User: A loop tyrosine stands out at the site where a 63-residue, two-helix minibinder meets its target, an IPExxxVDY family protein from Bacteroidota.

Target: MKVLKLSVDDFCDYHLIAVYTHLQDYKLAYYLNKVLKLHLCREHEKPCLYCPHTQNTYPYYRWEDTLLRVTWHCIANKLSGSQQLEDGFFSTTNTVHYLIDKLKKVDFFLKIDTEGTFNAQQIIAKIQQIPATNAHTVALNTLNIKHKLLFQEC

Starting binder: SEREKEMQDALKEFAESMGRLLEQLANTPPGETKRRRDIMMAYNQVKRMYELLQKITAILRAQ

Here is the predicted structure of the unmutated complex.
């Protein structure tokens, strides 16, 4: 008998770390590659990160470590864009759009897909070596089903 | 149950999102090929999330 009962959480098998930094996406990716020994590369066509309001996608970096069978994703939570006012006039004020709008303070999400062991504290300690950067884990049970599946399908 | 209602609400939201993306595609001129491609890829991803959640819901109901 494999599992007596299943839940939605059994279908979401990734780890998530919130990252706080003032670094631009490409600089954060560079430092992540250095401190975690990764090969993150910009991914330009990730449809689940499409923002209809800006007609643009959230910045996204990805690397699949085929030797260790681990995939790393660095996903921006914020995207700036123009907004049309309800009265038909465009606003000249830039607005910020959020991938996960309940977590507006998070600048980037680090998503890790692995079948092996996961040591969040070791990863966070290395991220904290990056200038003006901090991180903590995100418990998946604090996400609604839409956001859990959004990350699952990335 | 509360969990089943949450799943049905998410399915409804995915279906509505697919509808809005199709509407956005219909309003995007054919000459804007990159923009139309981005919209279609977004639609297909939401469709995959919808189908995955349908499958999960069916499996959980069978318990």
């Amino acid at each position: 008998m494999k599992v007596l009962k299943l839940s939605v959480d059994d279908f979401c098998d990734y780890h998530l770390i919130a990252v706080y930094t003032h670094l631009q996406d490409y600089k954060l990716a560079y430092y992540l590659n250095k401190v975690l020994k990764l090969h993150l590369c910009r991914e330009h066509e990730k449809p689940c990160l499409y923002c209809p309001h800006t007609q643009n996608t959230y910045p996204y970096y990805r690397w699949e470590d085929t030797l260790l069978r681990v995939t790393w994703h660095c996903i921006a939570n914020k995207l700036s864009g123009s907004q049309q006012l309800e009265d038909g006039f465009f606003s000249t004020t830039n607005t910020v759009h959020y991938l996960i709008d309940k977590l507006k303070k998070v600048d980037f999400f680090l998503k890790i897909d692995t079948e092996g062991t996961f040591n969040a504290q070791q990863i966070i300690a290395k991220i904290q070596q990056i200038p003006a950067t901090n991180a903590h884990t995100v418990a998946l049970n604090t996400l609604n089903i839409k956001h859990k599946l959004l990350f699952q399908e990335c | 149950s509360e969990r089943e209602k949450e799943m049905q609400d998410a399915l409804k939201e995915f279906a509505e999102s697919m509808g809005r993306l199709l509407e956005q595609l219909a309003n995007t001129p054919p000459g804007e090929t990159k923009r139309r491609r981005d919209i279609m890829m977004a639609y297909n991803q939401v469709k995959r999330m919808y189908e995955l959640l349908q499958k999960i819901t069916a499996i959980l109901r069978a318990q």

Model: That is target Y50, which both binder helices touch. Every structure and outcome here is computed, not measured. Each mutant is compared with the baseline, the best design so far.

User: Would you expect D38Y/A42D, in helix 2, to help engagement?

Model: Both original residues rest against target Y50. No, it should hinder engagement greatly. No reliable pose emerges; added bulk or charge may crowd the ring.

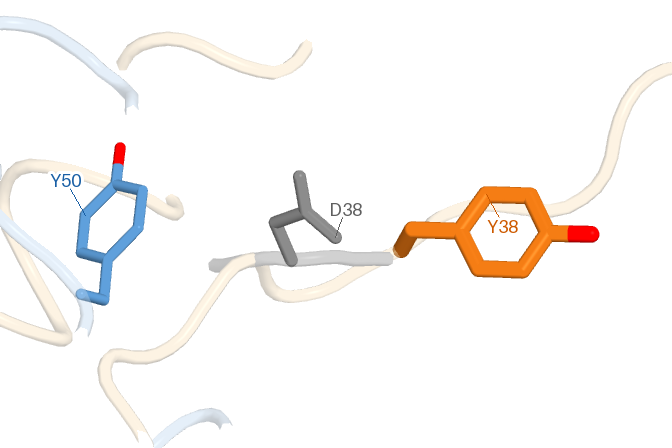
D38Y overlaid on the earlier pose near target Y50, with the old side chain gray, the new orange and target residues blue. Dashes in these pictures mark polar contacts in a single prediction; only those that persist from model to model count as bonds in the text.

User: Quick check on R48L/I56V: gain, loss, or wash?

Model: In helix 2, R48 grazes target E153 and I56 contacts target V8 and F11. A large predicted loss. The pose is uncertain, but valine may underfill that hydrophobic patch.

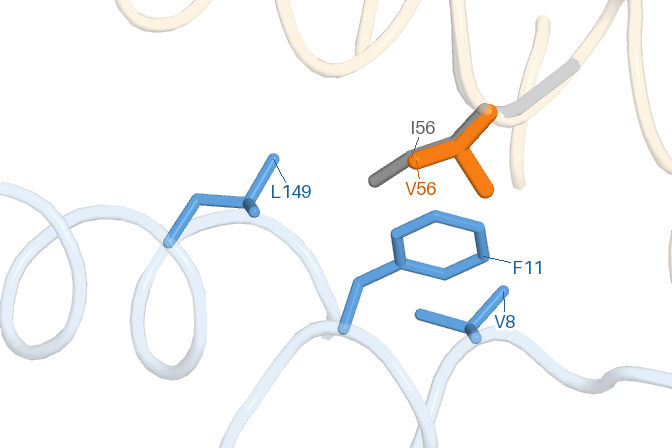
I56V overlaid on the earlier pose, with target V8, F11 and L149.

User: Rate Q24W/Q45I as positive, negative, or null for affinity.

Model: Q24, in helix 1, hydrogen-bonds to target Y50; Q45, in helix 2, brushes target P47, C48 and E153. Strongly negative, by prediction. The mutant has no dependable placement, and losing either amide could matter.

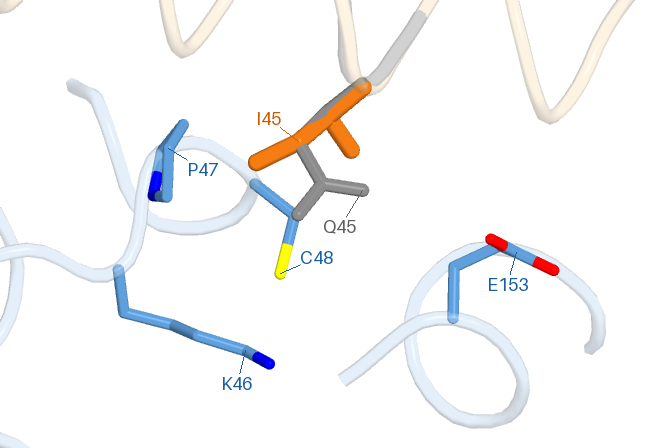
Q45I overlaid on the earlier pose, with target P47, C48 and E153.

User: Does R35W/Q63W help or hurt?

Model: Binder R35 hydrogen-bonds to target Q55, and terminal Q63 to the backbone of target L6. It is predicted to hurt badly. Placement is unresolved; tryptophans may be too bulky for these polar contacts.

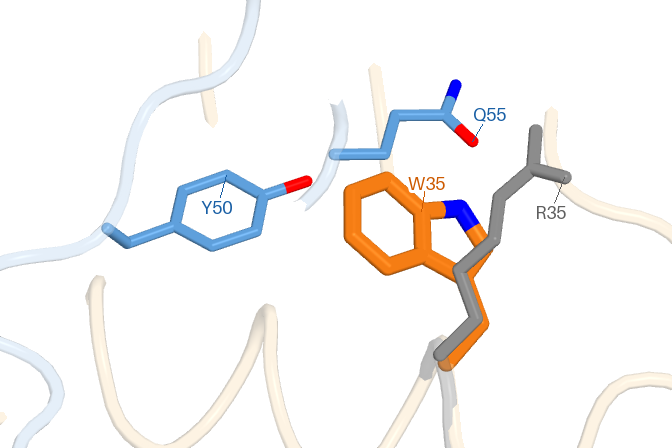
R35W overlaid on the earlier pose, with target Y50 and Q55.

User: Determine whether binding rises after E13Q/L21V.

Model: In helix 1, E13 forms a salt bridge with target K146, and L21 leans on target Y50. No, predicted binding falls steeply. Without a trustworthy pose, lost charge and shorter reach are only plausible explanations.

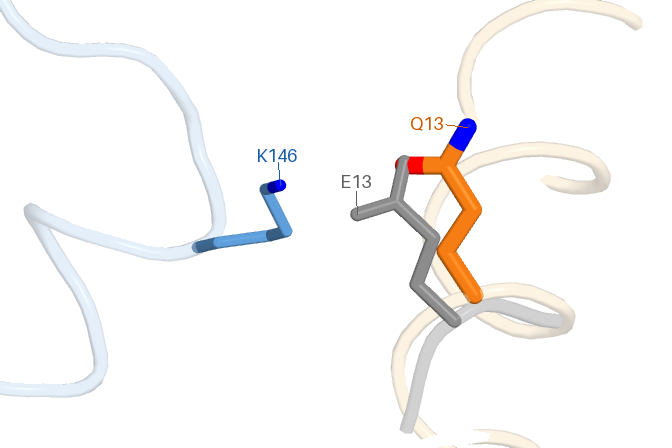
E13Q overlaid on the earlier pose beside target K146.

User: How does R3E/F14L compare with the baseline in affinity?

Model: In helix 1, R3 has no lasting contact, while F14 touches target K146 and L149. The mutant far outperforms it in prediction and becomes the baseline. E3 lies against target S7 and V8, hydrogen-bonding to the V8 backbone, and L14 retains the K146 contact. Binder Q24 gains a hydrogen bond to target P52's backbone. A carboxylate suits a backbone NH, so E3 may anchor this end, though neither replacement is tested alone.

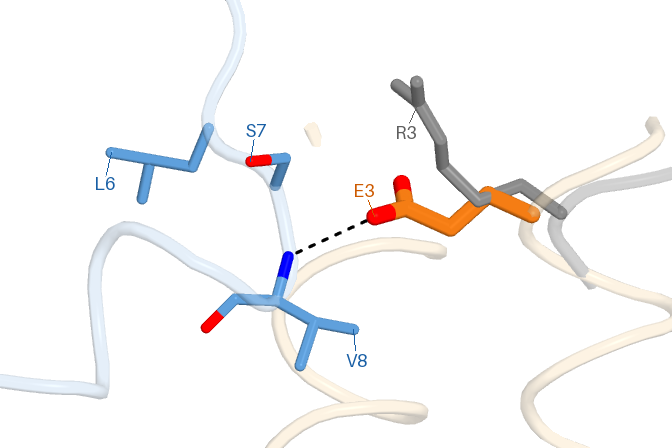
R3E with target L6, S7 and V8.

User: Would you expect E3L/L53F to help?

Model: E3 holds that backbone, and binder L53 meets target I145 and L149. No, it should hinder engagement severely. L3 disengages, while F53 adds target V8 and binder M7 loses target V8 and I145. The ring may displace M7 just as the anchor disappears.

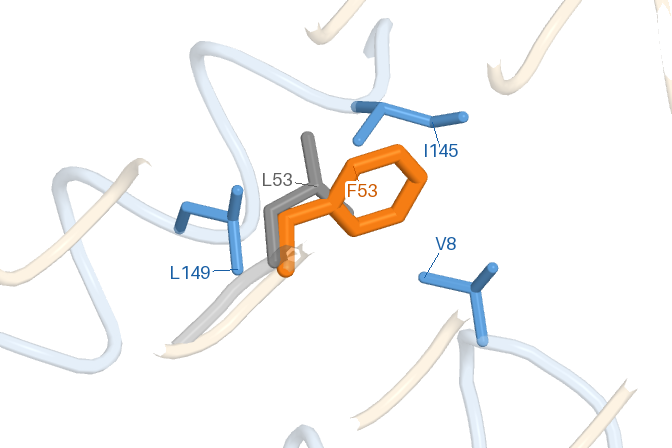
L53F among target V8, I145 and L149.

User: Q24D/Q63Y: gain, loss, or wash?

Model: Q24 hydrogen-bonds to target Y50 and P52, and Q63 to target L6. A heavy computed loss. D24 has no steady partner, Y63 touches L6 without the bond, and binder L21 leaves Y50. Glutamine's reach and amide may suit both positions.

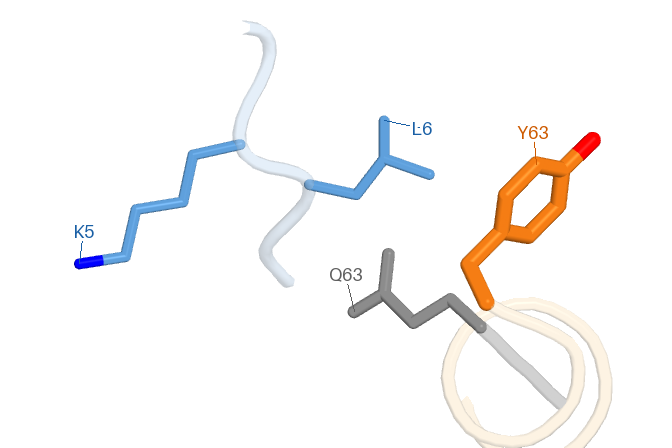
Q63Y beside target K5 and L6.

User: Rate A10Q/L53S for affinity.

Model: A10 and L53 meet target I145 from different helices. Very negative, the prediction says. No clear pose results; polar replacements probably suit this greasy surface poorly.

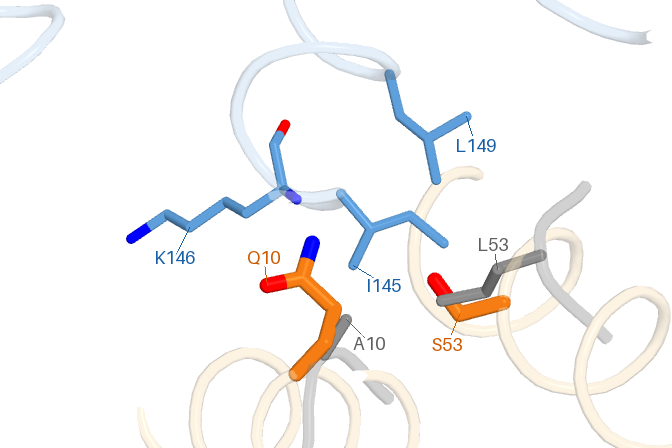
A10Q/L53S with target I145, K146 and L149.

User: Does R37K/D38E help or hurt?

Model: In helix 2, R37 pairs with target E45, while D38 now lacks a steady contact. It helps predicted binding, and both replacements join the baseline. K37 keeps the salt bridge, and the longer E38 just reaches target C48 and Y50. These small differences don't clearly explain the gain.

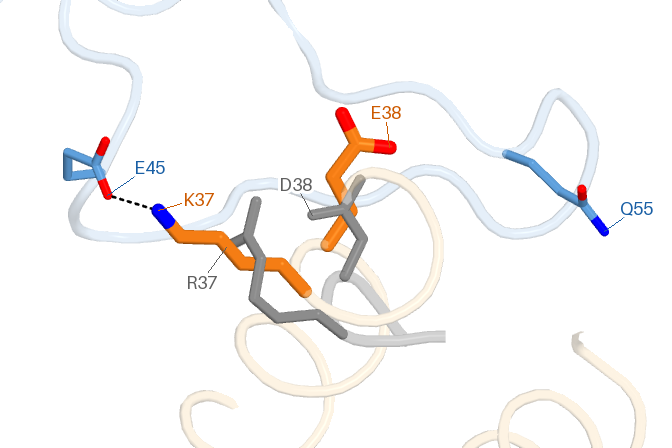
R37K/D38E with target E45 and Q55.

User: Does binding rise after E13R/M49S?

Model: E13 pairs with target K146, and M49, in helix 2, covers target L149, L150 and E153. No, modelled binding falls sharply. The pose shifts: R13 and S49 both bond to E153, while binder A10, L14 and L21 lose their previous contacts. Charge reversal and lost hydrophobic bulk could each drive that.

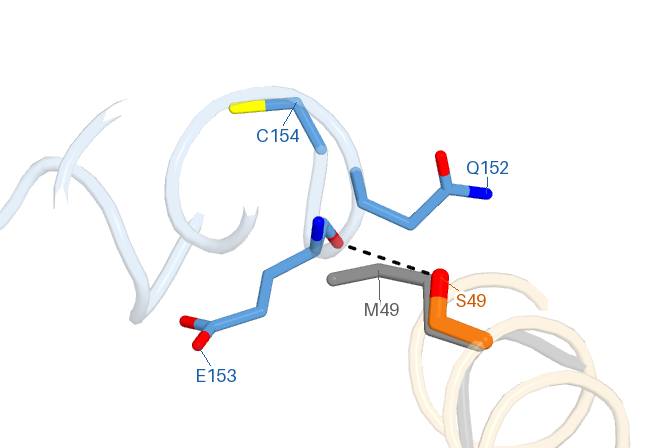
M49S near target Q152, E153 and C154, with the old binder overlaid on the new pose.

User: How does L60F/Q63F compare with the baseline?

Model: At the binder's C-terminal end, L60 touches target L6 and S7, and Q63 target K5 and L6. It is predicted to fall far short. F60 keeps its partners, but F63 loses K5 and the backbone hydrogen bond, which its ring cannot supply. That may contribute, as may the loss of a baseline salt bridge between binder R48 and target E153.

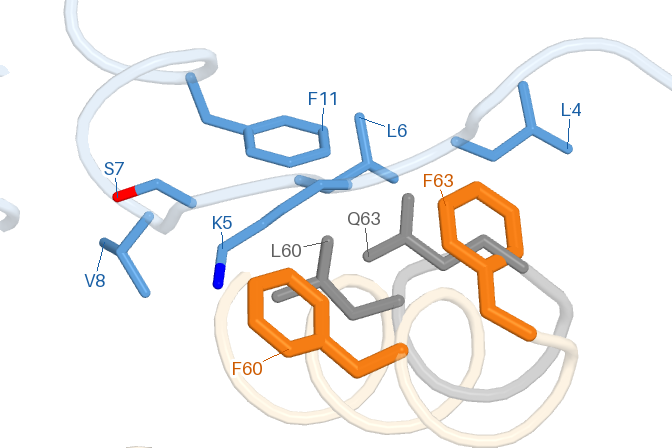
L60F/Q63F with target K5, L6, S7 and neighbors.

User: Should L14E/Q24T help engagement?

Model: L14 rests on target K146, and Q24 bonds to target Y50. No, it should hinder it greatly. E14 gains a salt bridge with K146, but T24 disengages, and binder A10, L21 and M49 lose contacts. The new charge pair apparently cannot compensate.

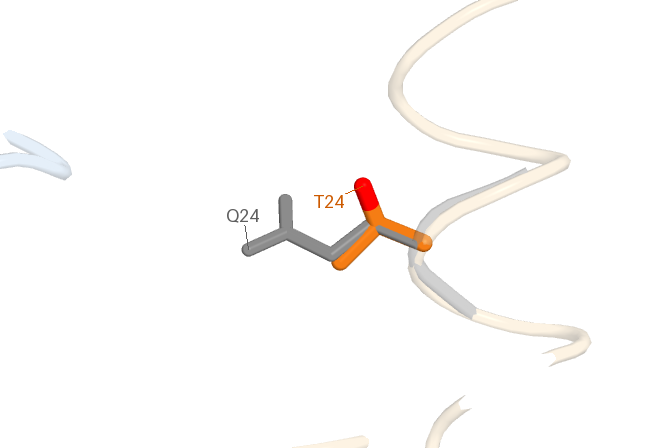
Q24T, with the old binder overlaid on the new pose and no target residue near enough to draw.

User: E3R/E6Q: gain, loss, or wash?

Model: E3 and E6 hydrogen-bond to the target backbone at V8 and I145, respectively. A large expected loss. R3 bonds to target L6's backbone instead, and Q6 only skims I145. The glutamates may be better acceptors for these backbone sites.

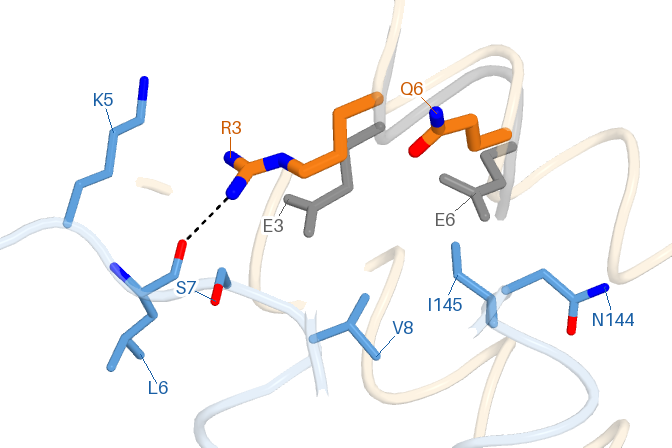
E3R/E6Q with target L6, V8, I145 and neighbors.

User: Is E3D/L14I positive, negative, or null?

Model: E3 sits against target S7 and V8, and L14 against target K146. Plainly negative for predicted affinity. D3 loses its hold, probably being too short, and I14 only grazes target K146 and L149. Binder S17 gains a hydrogen bond to K146, but binder R20 and E38 approach like charges on the target.

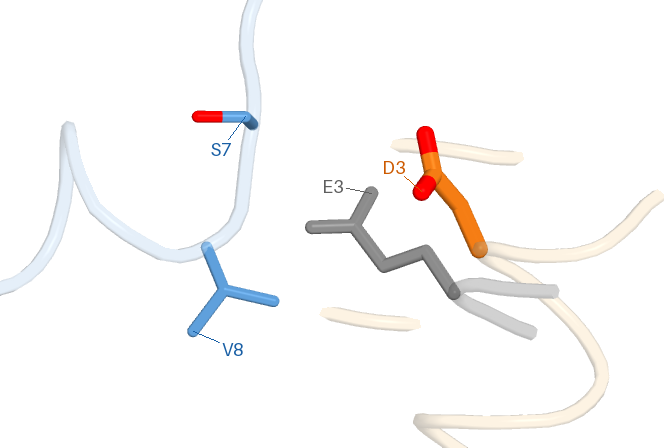
E3D beside target S7 and V8.

User: Does I39F/L52W help or hurt?

Model: In helix 2, I39 brushes target Y50 and L52 contacts target L149. It should hurt considerably. F39 finds no stable partner, while W52 spreads across target F11, C12, L149 and Q152. Binder M7, L14 and L21 lose contacts, suggesting that added bulk pries helix 1 away.

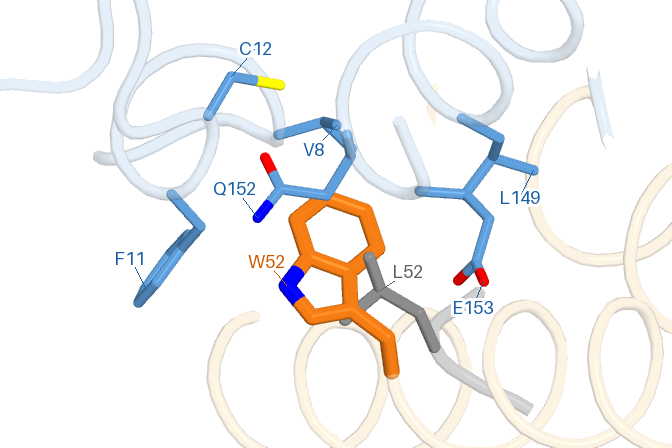
L52W among target F11, C12, L149 and Q152.

User: Determine whether binding rises after E13N/I56A.

Model: E13 pairs with target K146, and I56 lies on target V8 and F11. No, computed binding drops steeply. No credible pose remains. Removing charge and hydrophobic bulk may be responsible, consistent with the mutants containing E13Q and I56V.

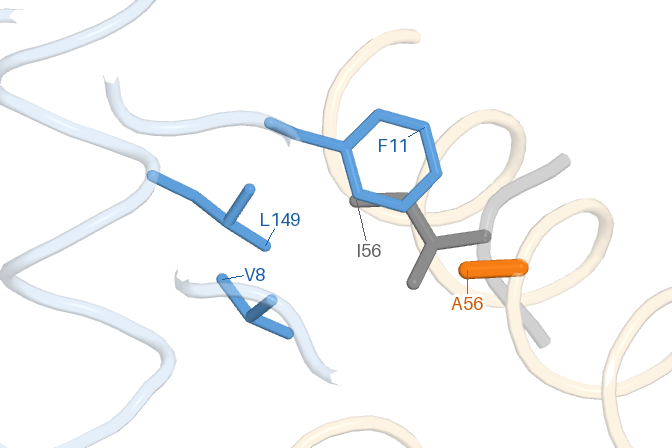
I56A with target V8, F11 and L149.

User: Which design comes out best?

Model: The one carrying R3E/F14L/R37K/D38E, predicted to bind far better than the start: SEEEKEMQDALKELAESMGRLLEQLANTPPGETKRRKEIMMAYNQVKRMYELLQKITAILRAQ

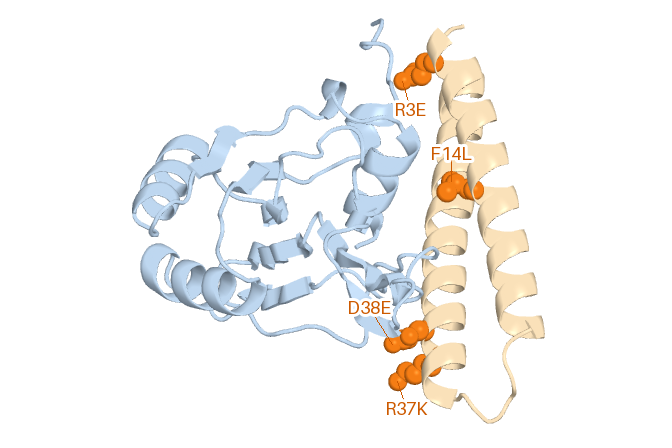
The final complex, target pale blue and binder pale orange, with side chains changed from the start as orange spheres.

User: What does this target want from a binder?

Model: Replacements come in pairs, so individual preferences are inferences. The predictions favor a closely fitted, largely aliphatic face: binder M7, A10, M49, L52 and L53 around target I145 and L149, binder I56, I59 and L60 along target L6 to F11, and binder L14 against target K146. Target Y50 takes binder L21, small A42 and hydrogen-bonding Q24.

Around that face, they favor polar side chains with enough reach: binder E3, E6 and Q63 for the target backbone, and binder E13, K37 and R48 opposite target K146, E45 and E153, respectively. They disfavor shortening those anchors, removing their charges, shrinking the central hydrophobic residues, or adding aromatics whose extra contacts can come at the expense of packing elsewhere.